Mutating a nanobody against a BolA family regulator

The target was a BolA family transcriptional regulator from a Planctomycetota bacterium.

Target sequence: MMTPQEIDDRVKGVLPDAEVDVVDTRGDAQHWRVVVQSATFEGMSLIEQHKLVMSSLGDEIGKRMHAVEIKTIVRAG

Starting nanobody, with residues numbered sequentially along the chain: QVQLQESGGGLVQAGGSLRLSCAASGNTSNILRMGWYRQAPGKEREFVASISRGGSTDYADSVKGRFTISRDNAKNTVYLQMNSLKPEDTAVYYCAVLRPEVGETLRAELYWGQGTQVTVSS

Computed backbone of the complex, before any changes:
Amino acid sequence: MMTPQEIDDRVKGVLPDAEVDVVDTRGDAQHWRVVVQSATFEGMSLIEQHKLVMSSLGDEIGKRMHAVEIKTIVRAG
Amino acid sequence: QVQLQESGGGLVQAGGSLRLSCAASGNTSNILRMGWYRQAPGKEREFVASISRGGSTDYADSVKGRFTISRDNAKNTVYLQMNSLKPEDTAVYYCAVLRPEVGETLRAELYWGQGTQVTVSS
Repeated sequence: MMTPQEIDDRVKGVLPDAEVDVVDTRGDAQHWRVVVQSATFEGMSLIEQHKLVMSSLGDEIGKRMHAVEIKTIVRAG
Repeated sequence: QVQLQESGGGLVQAGGSLRLSCAASGNTSNILRMGWYRQAPGKEREFVASISRGGSTDYADSVKGRFTISRDNAKNTVYLQMNSLKPEDTAVYYCAVLRPEVGETLRAELYWGQGTQVTVSS
């Protein structure tokens, strides 16, 4: 069963500086919204930012995660 | 939209075998994973098996060693070979695909077929 803490840990594994907000949108531990704010995103395209976050979650998407919505925010430095 | 068509369900005696197929059509670009879930009466839908675009497989513990998932990338079709069937495998089996939608946010969500009934009699 996926938890918000596990998602937070996975994202910070690829983005140690990230601020991560995780919401179980349906209360079923299967449908998630993840907002990631990081200075590491500076200079990256939106697609590159999304792919980086997806790399931390990709092995669970389609298994324990039935849906995830990812928003990335460039943190000004 | 992606469209999913399951086939191969039916009635089989315990110890028997069935092979399920699911063909994806419509917007099939960028499908990351295809898989199978099942739902028995009065229970929540549970994961059975999935296969990635690159062929990496994963299985629920309850089916490991008995079920085999495979994929024909050219046909956007996933198969589930179910051997040594037990009455506990009785359920509606749903094909599912994971296809991301790109915009201001990335949405990755499972899309579901209509299901095919598998009934295993004792």

All structures and changes in binding described here were predicted by computation, and none was seen in an experiment.

(1) The first variant carried L110N, in the nanobody's CDR3. L110 lay against the target's G62 and H66, and its backbone hydrogen-bonded to that of H66. The modelled interaction got much weaker than with the starting design, which stayed the parent sequence. No reliable binding arrangement emerged. Asparagine is close to leucine in size but polar, so this spot probably needs a nonpolar surface.

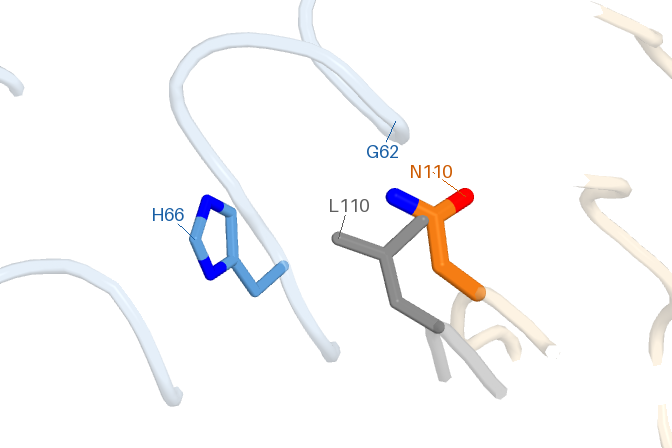
L110N beside target G62 and H66, with the old side chain gray, the new one orange and target residues blue. The close-ups each come from a single predicted structure, whose polar contacts are dashed; the description keeps to bonds found in a majority of the models.

(2) L98V shortened a CDR3 side chain that rested on target I61. The mutation was predicted to be tolerated, with essentially no change, and was not kept. V98 still reached I61, and the nanobody's F47 picked up a contact with target G62. A slightly smaller aliphatic residue apparently did the same job.

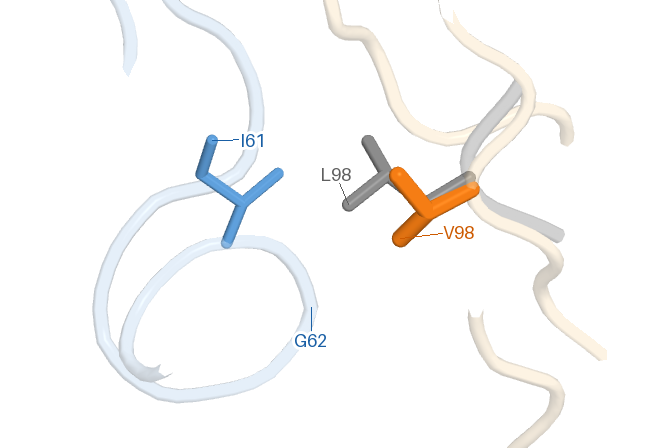
L98V with target I61 and G62.

(3) S50F changed a CDR2 residue with no consistent target contact, while L110S replaced the leucine on target G62 and H66. Together they were predicted to impair binding severely, and the complex could not be modelled with confidence. Another polar residue at 110 would fit the first result, but the bulky F50 may also have contributed.

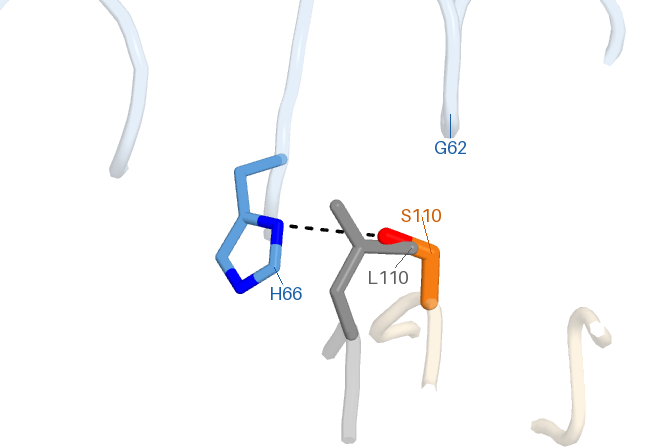
L110S with target G62 and H66.

(4) L106V altered a CDR3 residue that touched target H50, M54 and I70 and formed a backbone hydrogen bond with I70. Predicted binding stayed about level, so the leucine was retained. Valine preserved all these interactions, and the neighboring T105 gained contact with I70. This largely nonpolar patch seemed to accept either aliphatic side chain.

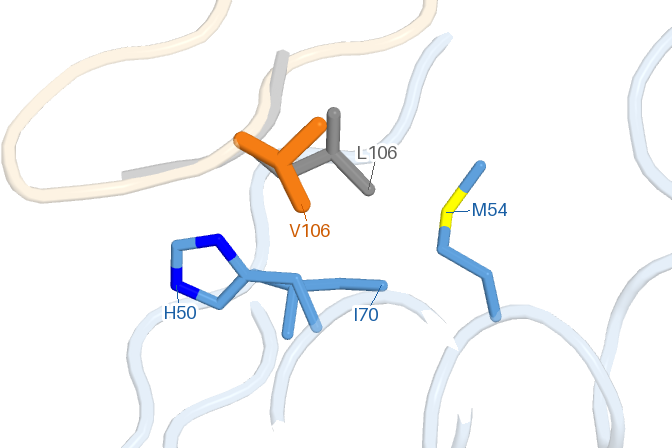
L106V with target H50, M54 and I70.

(5) T105S removed a methyl group from a CDR3 residue that hydrogen-bonded to target E69 and leaned on E69 and K71. This was predicted to improve binding, and the variant became the parent sequence. S105 kept the hydrogen bond and contact with E69 but no longer touched K71. The hydroxyl was probably the useful part, and the methyl may have crowded the site.

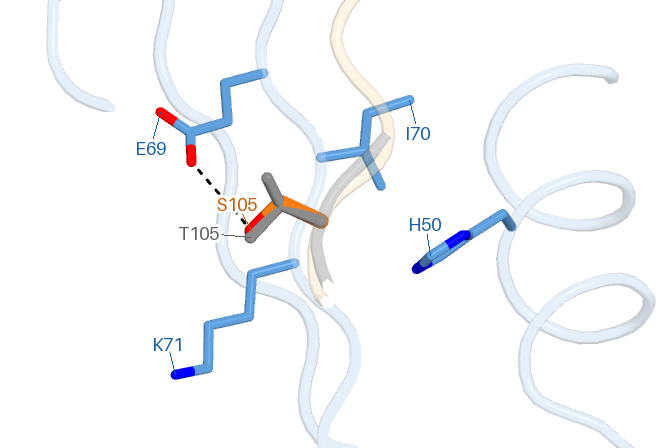
T105S with target H50, E69, I70 and K71.

(6) L98N and A108P were combined in CDR3, where L98 contacted target I61 and the backbone of A108 paired with that of target V68. The combination was computed to be highly unfavorable and gave no dependable complex. Proline lacks the amide hydrogen used in such pairing, while asparagine would put a polar group against I61. Either could explain the loss.

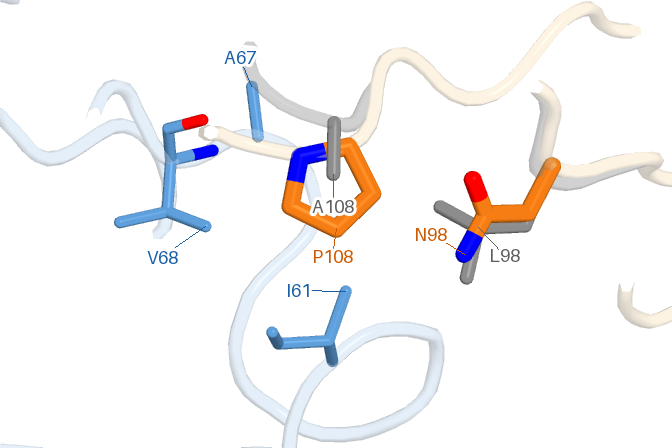
A108P and L98N, laid onto the earlier design's pose, with target I61, A67 and V68.

(7) E104D shortened a CDR3 residue that only grazed target L46 and H50, and S105Q replaced the serine bonded to target E69. The pair was predicted to diminish binding sharply. The nanobody's placement became uncertain. Glutamine may have been too long to reproduce serine's hydrogen bond, though its effect could not be separated from that of D104.

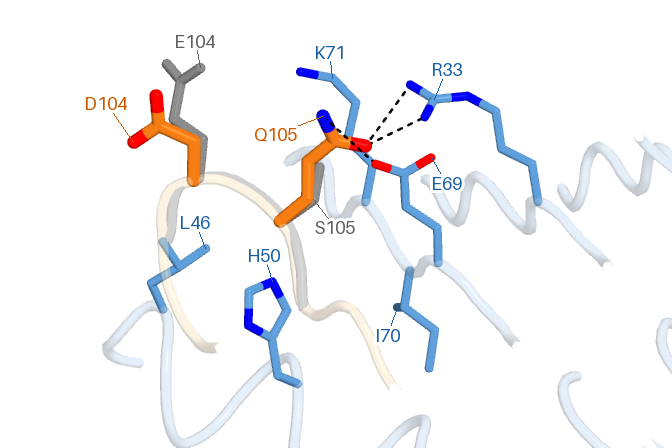
S105Q and E104D with target L46, H50, E69, I70 and K71.

(8) L98W put the largest side chain in place of the leucine on target I61. The modelled interaction became far weaker, with no trustworthy arrangement of the two proteins. Since valine had been tolerated, the likely problem was fitting an indole ring into space suited to a compact aliphatic group.

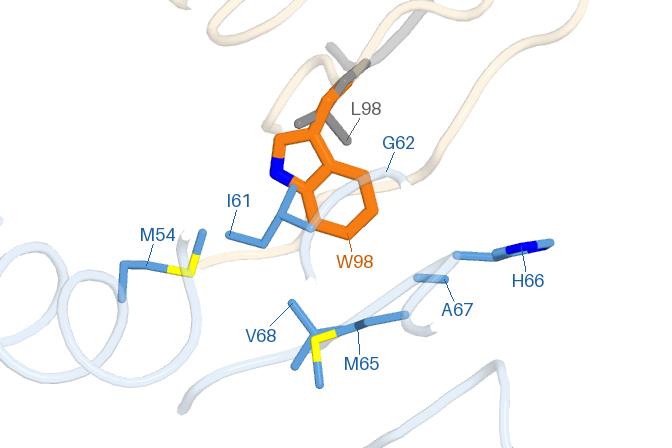
L98W with target M54, I61, G62 and M65 through V68.

(9) E109M removed the charge from a CDR3 residue lying against target A67. It was predicted to be damaging, and the model no longer placed the nanobody confidently. The A67 contact alone did not explain this. Glutamate may have helped through long-range attraction to the nearby target R26, or by being comfortable in water.

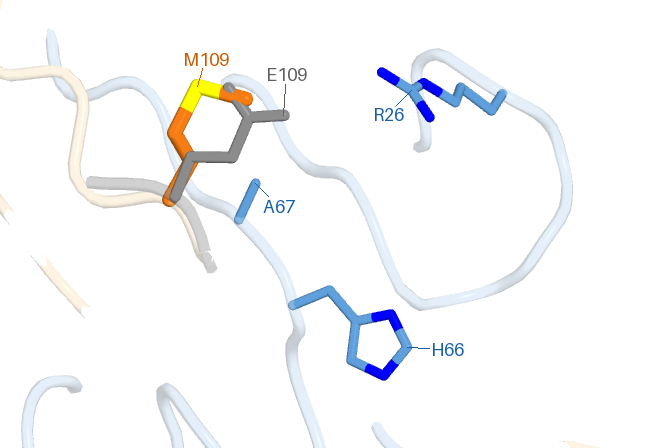
E109M with target R26, H66 and A67.

(10) S105L exchanged the serine that hydrogen-bonded to target E69 for leucine. The modelled interaction got weaker. L105 touched E69 and K71, but without a hydroxyl it could not make the hydrogen bond. Nonpolar bulk against these charged residues was probably a poor substitute, consistent with serine having outperformed threonine.

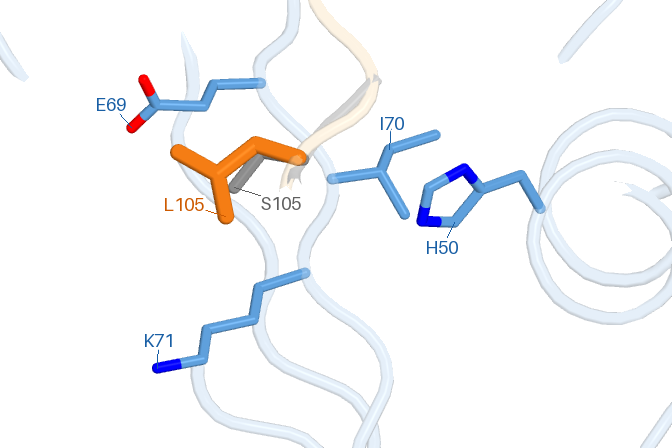
S105L with target H50, E69, I70 and K71.

(11) R33K in CDR1 and V102Y in CDR3 changed residues that had no regular contact with the target. The pair was predicted to boost binding, and both mutations joined S105 in the parent sequence. K33 hydrogen-bonded to the backbone of target D59 and I61, and Y102 settled against target I47. Lysine's amino group suits backbone carbonyls, and tyrosine reaches farther than valine, so either or both may have helped.

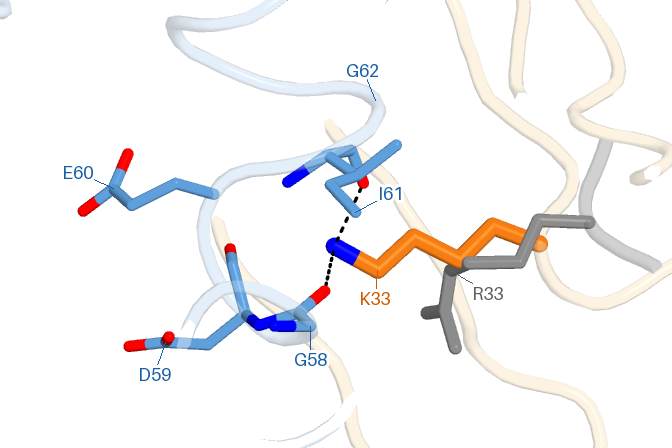
R33K with the target stretch from G58 to G62.

(12) R107G removed a CDR3 side chain that, in the current parent sequence, lay along target E69 and formed a salt bridge with it. The mutation was computed to be strongly unfavorable, and no reliable complex was found. Losing the charge pair probably mattered. Glycine may also have loosened the backbone between positions 106 and 108, both of which paired with the target.

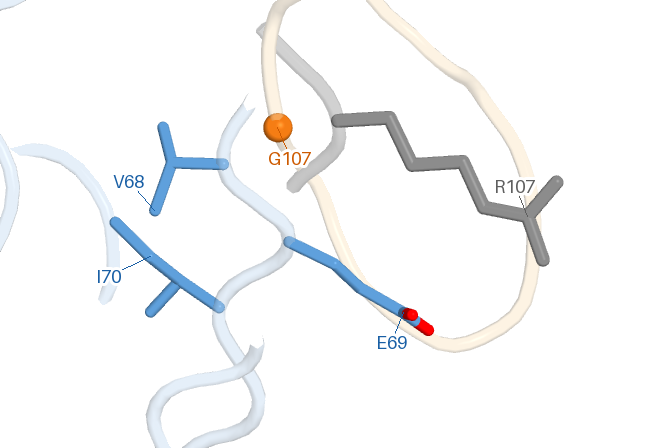
R107G with target V68, E69 and I70.

(13) G103N added a side chain where CDR3 just brushed target L46 and H50, and L110S again replaced the leucine on target G62 and H66. Predicted binding was greatly impaired, and the binding arrangement was left unresolved. The result resembled the earlier polar substitutions at 110, so it revealed little about N103 itself.

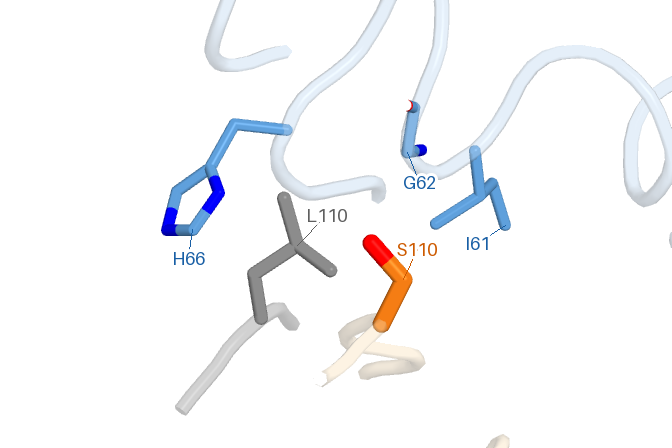
L110S with target I61, G62 and H66.

(14) G103L changed that same glycine, at the fringe of target L46 and H50, on its own. It was predicted to be very damaging. L103 still hardly met those residues, and the nanobody's S105 gained contact with target K71, neither of which explained so large a loss. The loop may need a backbone shape that glycine adopts more easily.

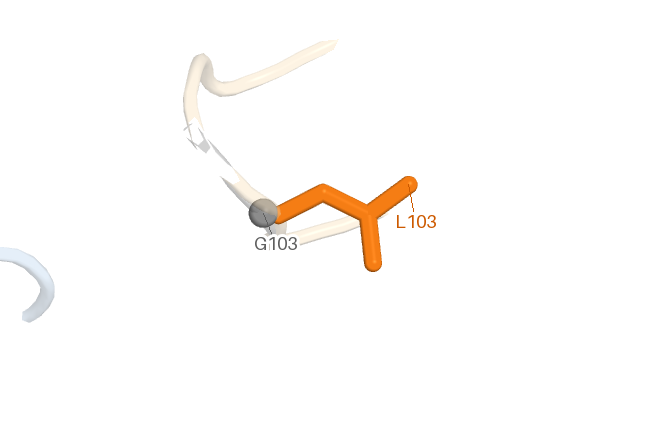
G103L, with no target residue close enough to be drawn.

(15) E109I placed a branched, nonpolar side chain where glutamate had touched target A67. The modelled interaction weakened greatly, more than with methionine, and its geometry was uncertain. Both results suggested that this position prefers a charged or polar residue. Branching next to the backbone may have added a further cost.

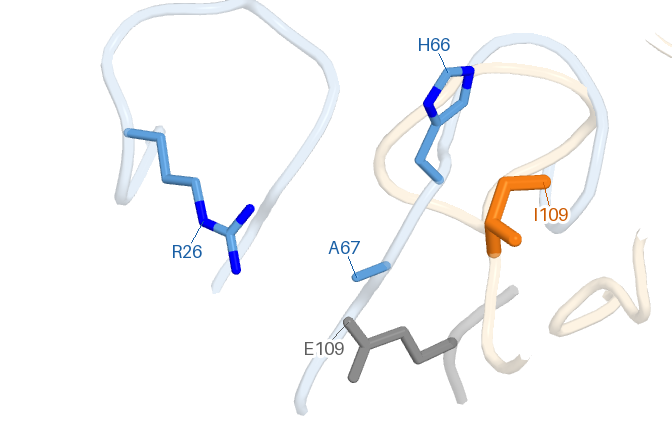
E109I, laid onto the earlier design's pose, with target R26, H66 and A67.

(16) A108L enlarged a residue whose only interaction had been a backbone hydrogen bond with target V68. The mutation was predicted to be advantageous and was added to the parent sequence. L108 kept that bond and nestled against target M54, I61 and V68, probably filling hydrophobic space that alanine had left empty. Elsewhere, the nanobody's E104 gained a backbone hydrogen bond to target H50, while its Y37 lost one to the backbone of target K63.

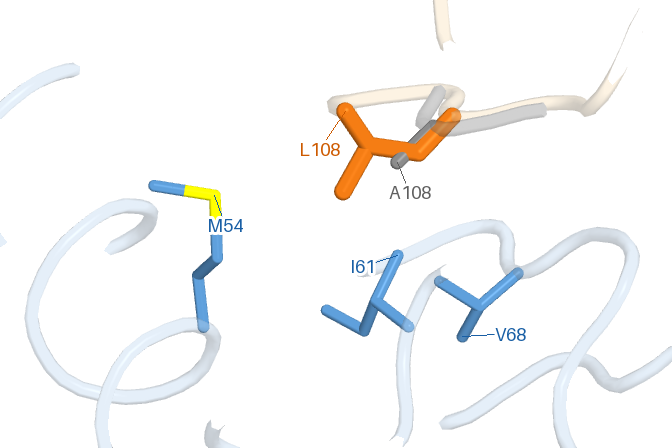
A108L with target M54, I61 and V68.

(17) S105G removed the hydroxyl bonded to target E69, and L106F put an aromatic ring in place of the leucine on target H50, M54 and I70. The pair was predicted to diminish binding greatly. G105 lost the E69 bond, and F106 kept its backbone pairing with I70 but no longer packed against it. The nanobody's L108 lost its packing on target V68, and its K33 and E104 lost hydrogen bonds. New salt bridges, from E104 to target K71 and E109 to target R26, came with R107 moving near the like-charged R26. The missing hydroxyl, the larger ring or both may have shifted the loop.

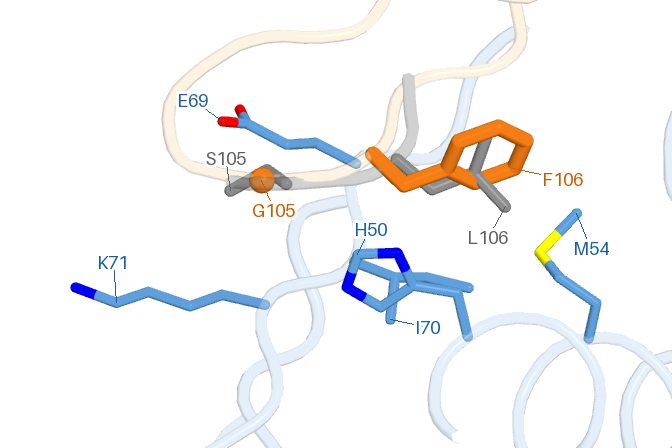
L106F and S105G with target H50, M54, E69, I70 and K71.

(18) R107E reversed the charge paired with target E69, while L110W enlarged the residue on target G62 and H66. This variant was computed to be markedly unfavorable. E107 now faced a like charge, and W110 touched G62 and H66 but lost the backbone bond to H66. In the framework, Y37 lost its hydrogen bond to target G62 and F47 its contact with target K63. Repulsion and crowding were both plausible causes.

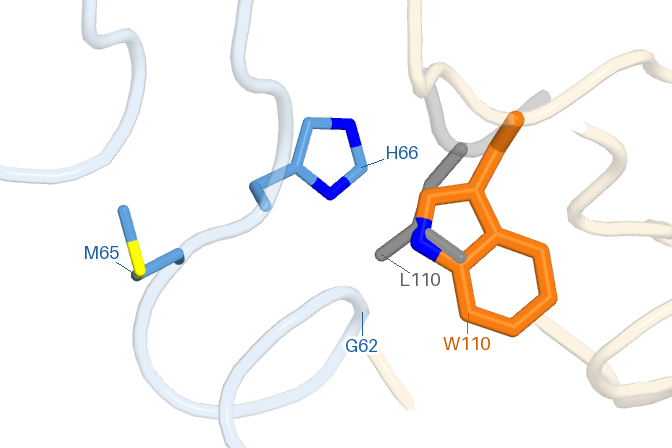
L110W with target G62, M65 and H66.

(19) L98S and L110Y replaced the leucine on target I61 and the one on target G62 and H66. The modelled interaction got much weaker, and no convincing complex remained. Serine offered little nonpolar surface and tyrosine may have been too bulky, but neither was tested alone.

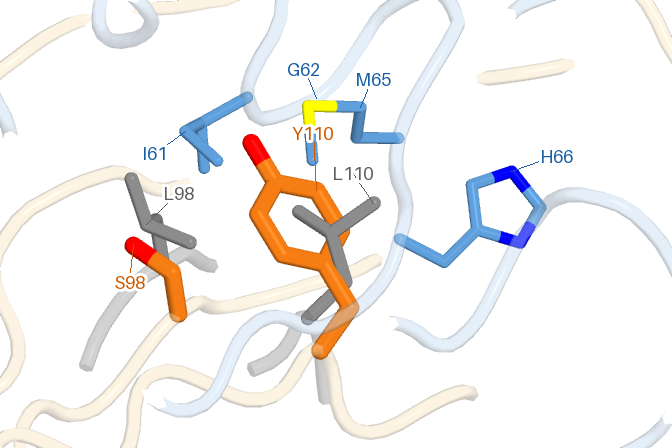
L110Y and L98S with target I61, G62, M65 and H66.

The best design overall was variant 16, carrying R33K, V102Y, T105S and A108L. It was predicted to bind far better than the starting nanobody, with a confidently modelled interface.

Final sequence: QVQLQESGGGLVQAGGSLRLSCAASGNTSNILKMGWYRQAPGKEREFVASISRGGSTDYADSVKGRFTISRDNAKNTVYLQMNSLKPEDTAVYYCAVLRPEYGESLRLELYWGQGTQVTVSS

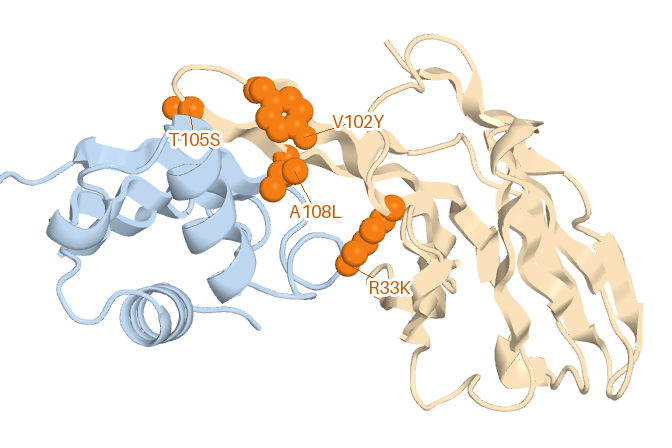
The whole final complex, with the target pale blue, the nanobody pale orange and the side chains that differ from the start as orange spheres.

The predictions favor a CDR3 that runs along the target like an added strand, with the backbones of nanobody positions 106, 108 and 110 bonded to target I70, V68 and H66. They favor aliphatic side chains there: leucine or valine at 106, leucine at 108 to reach target M54, I61 and V68, and leucine at 110. Position 98, also on target I61, accepts leucine or valine.

Between and beside these, the predictions favor polar residues, with serine at 105 and arginine at 107 for target E69, and glutamate at 109. The nanobody's Y37, F47, D58 and W112, never mutated, support the interface at target G62, K63 and H66. K33 and Y102 were favored only as a pair, and of the two only K33 still contacted the target in the final model.

The predictions argue against asparagine at 110, tryptophan at 98, leucine at 103 or 105, glycine at 107 and nonpolar residues at 109. Proline at 108, a negative charge at 107 and aromatic rings at 106 or 110 also look risky, although each was tried only alongside another mutation.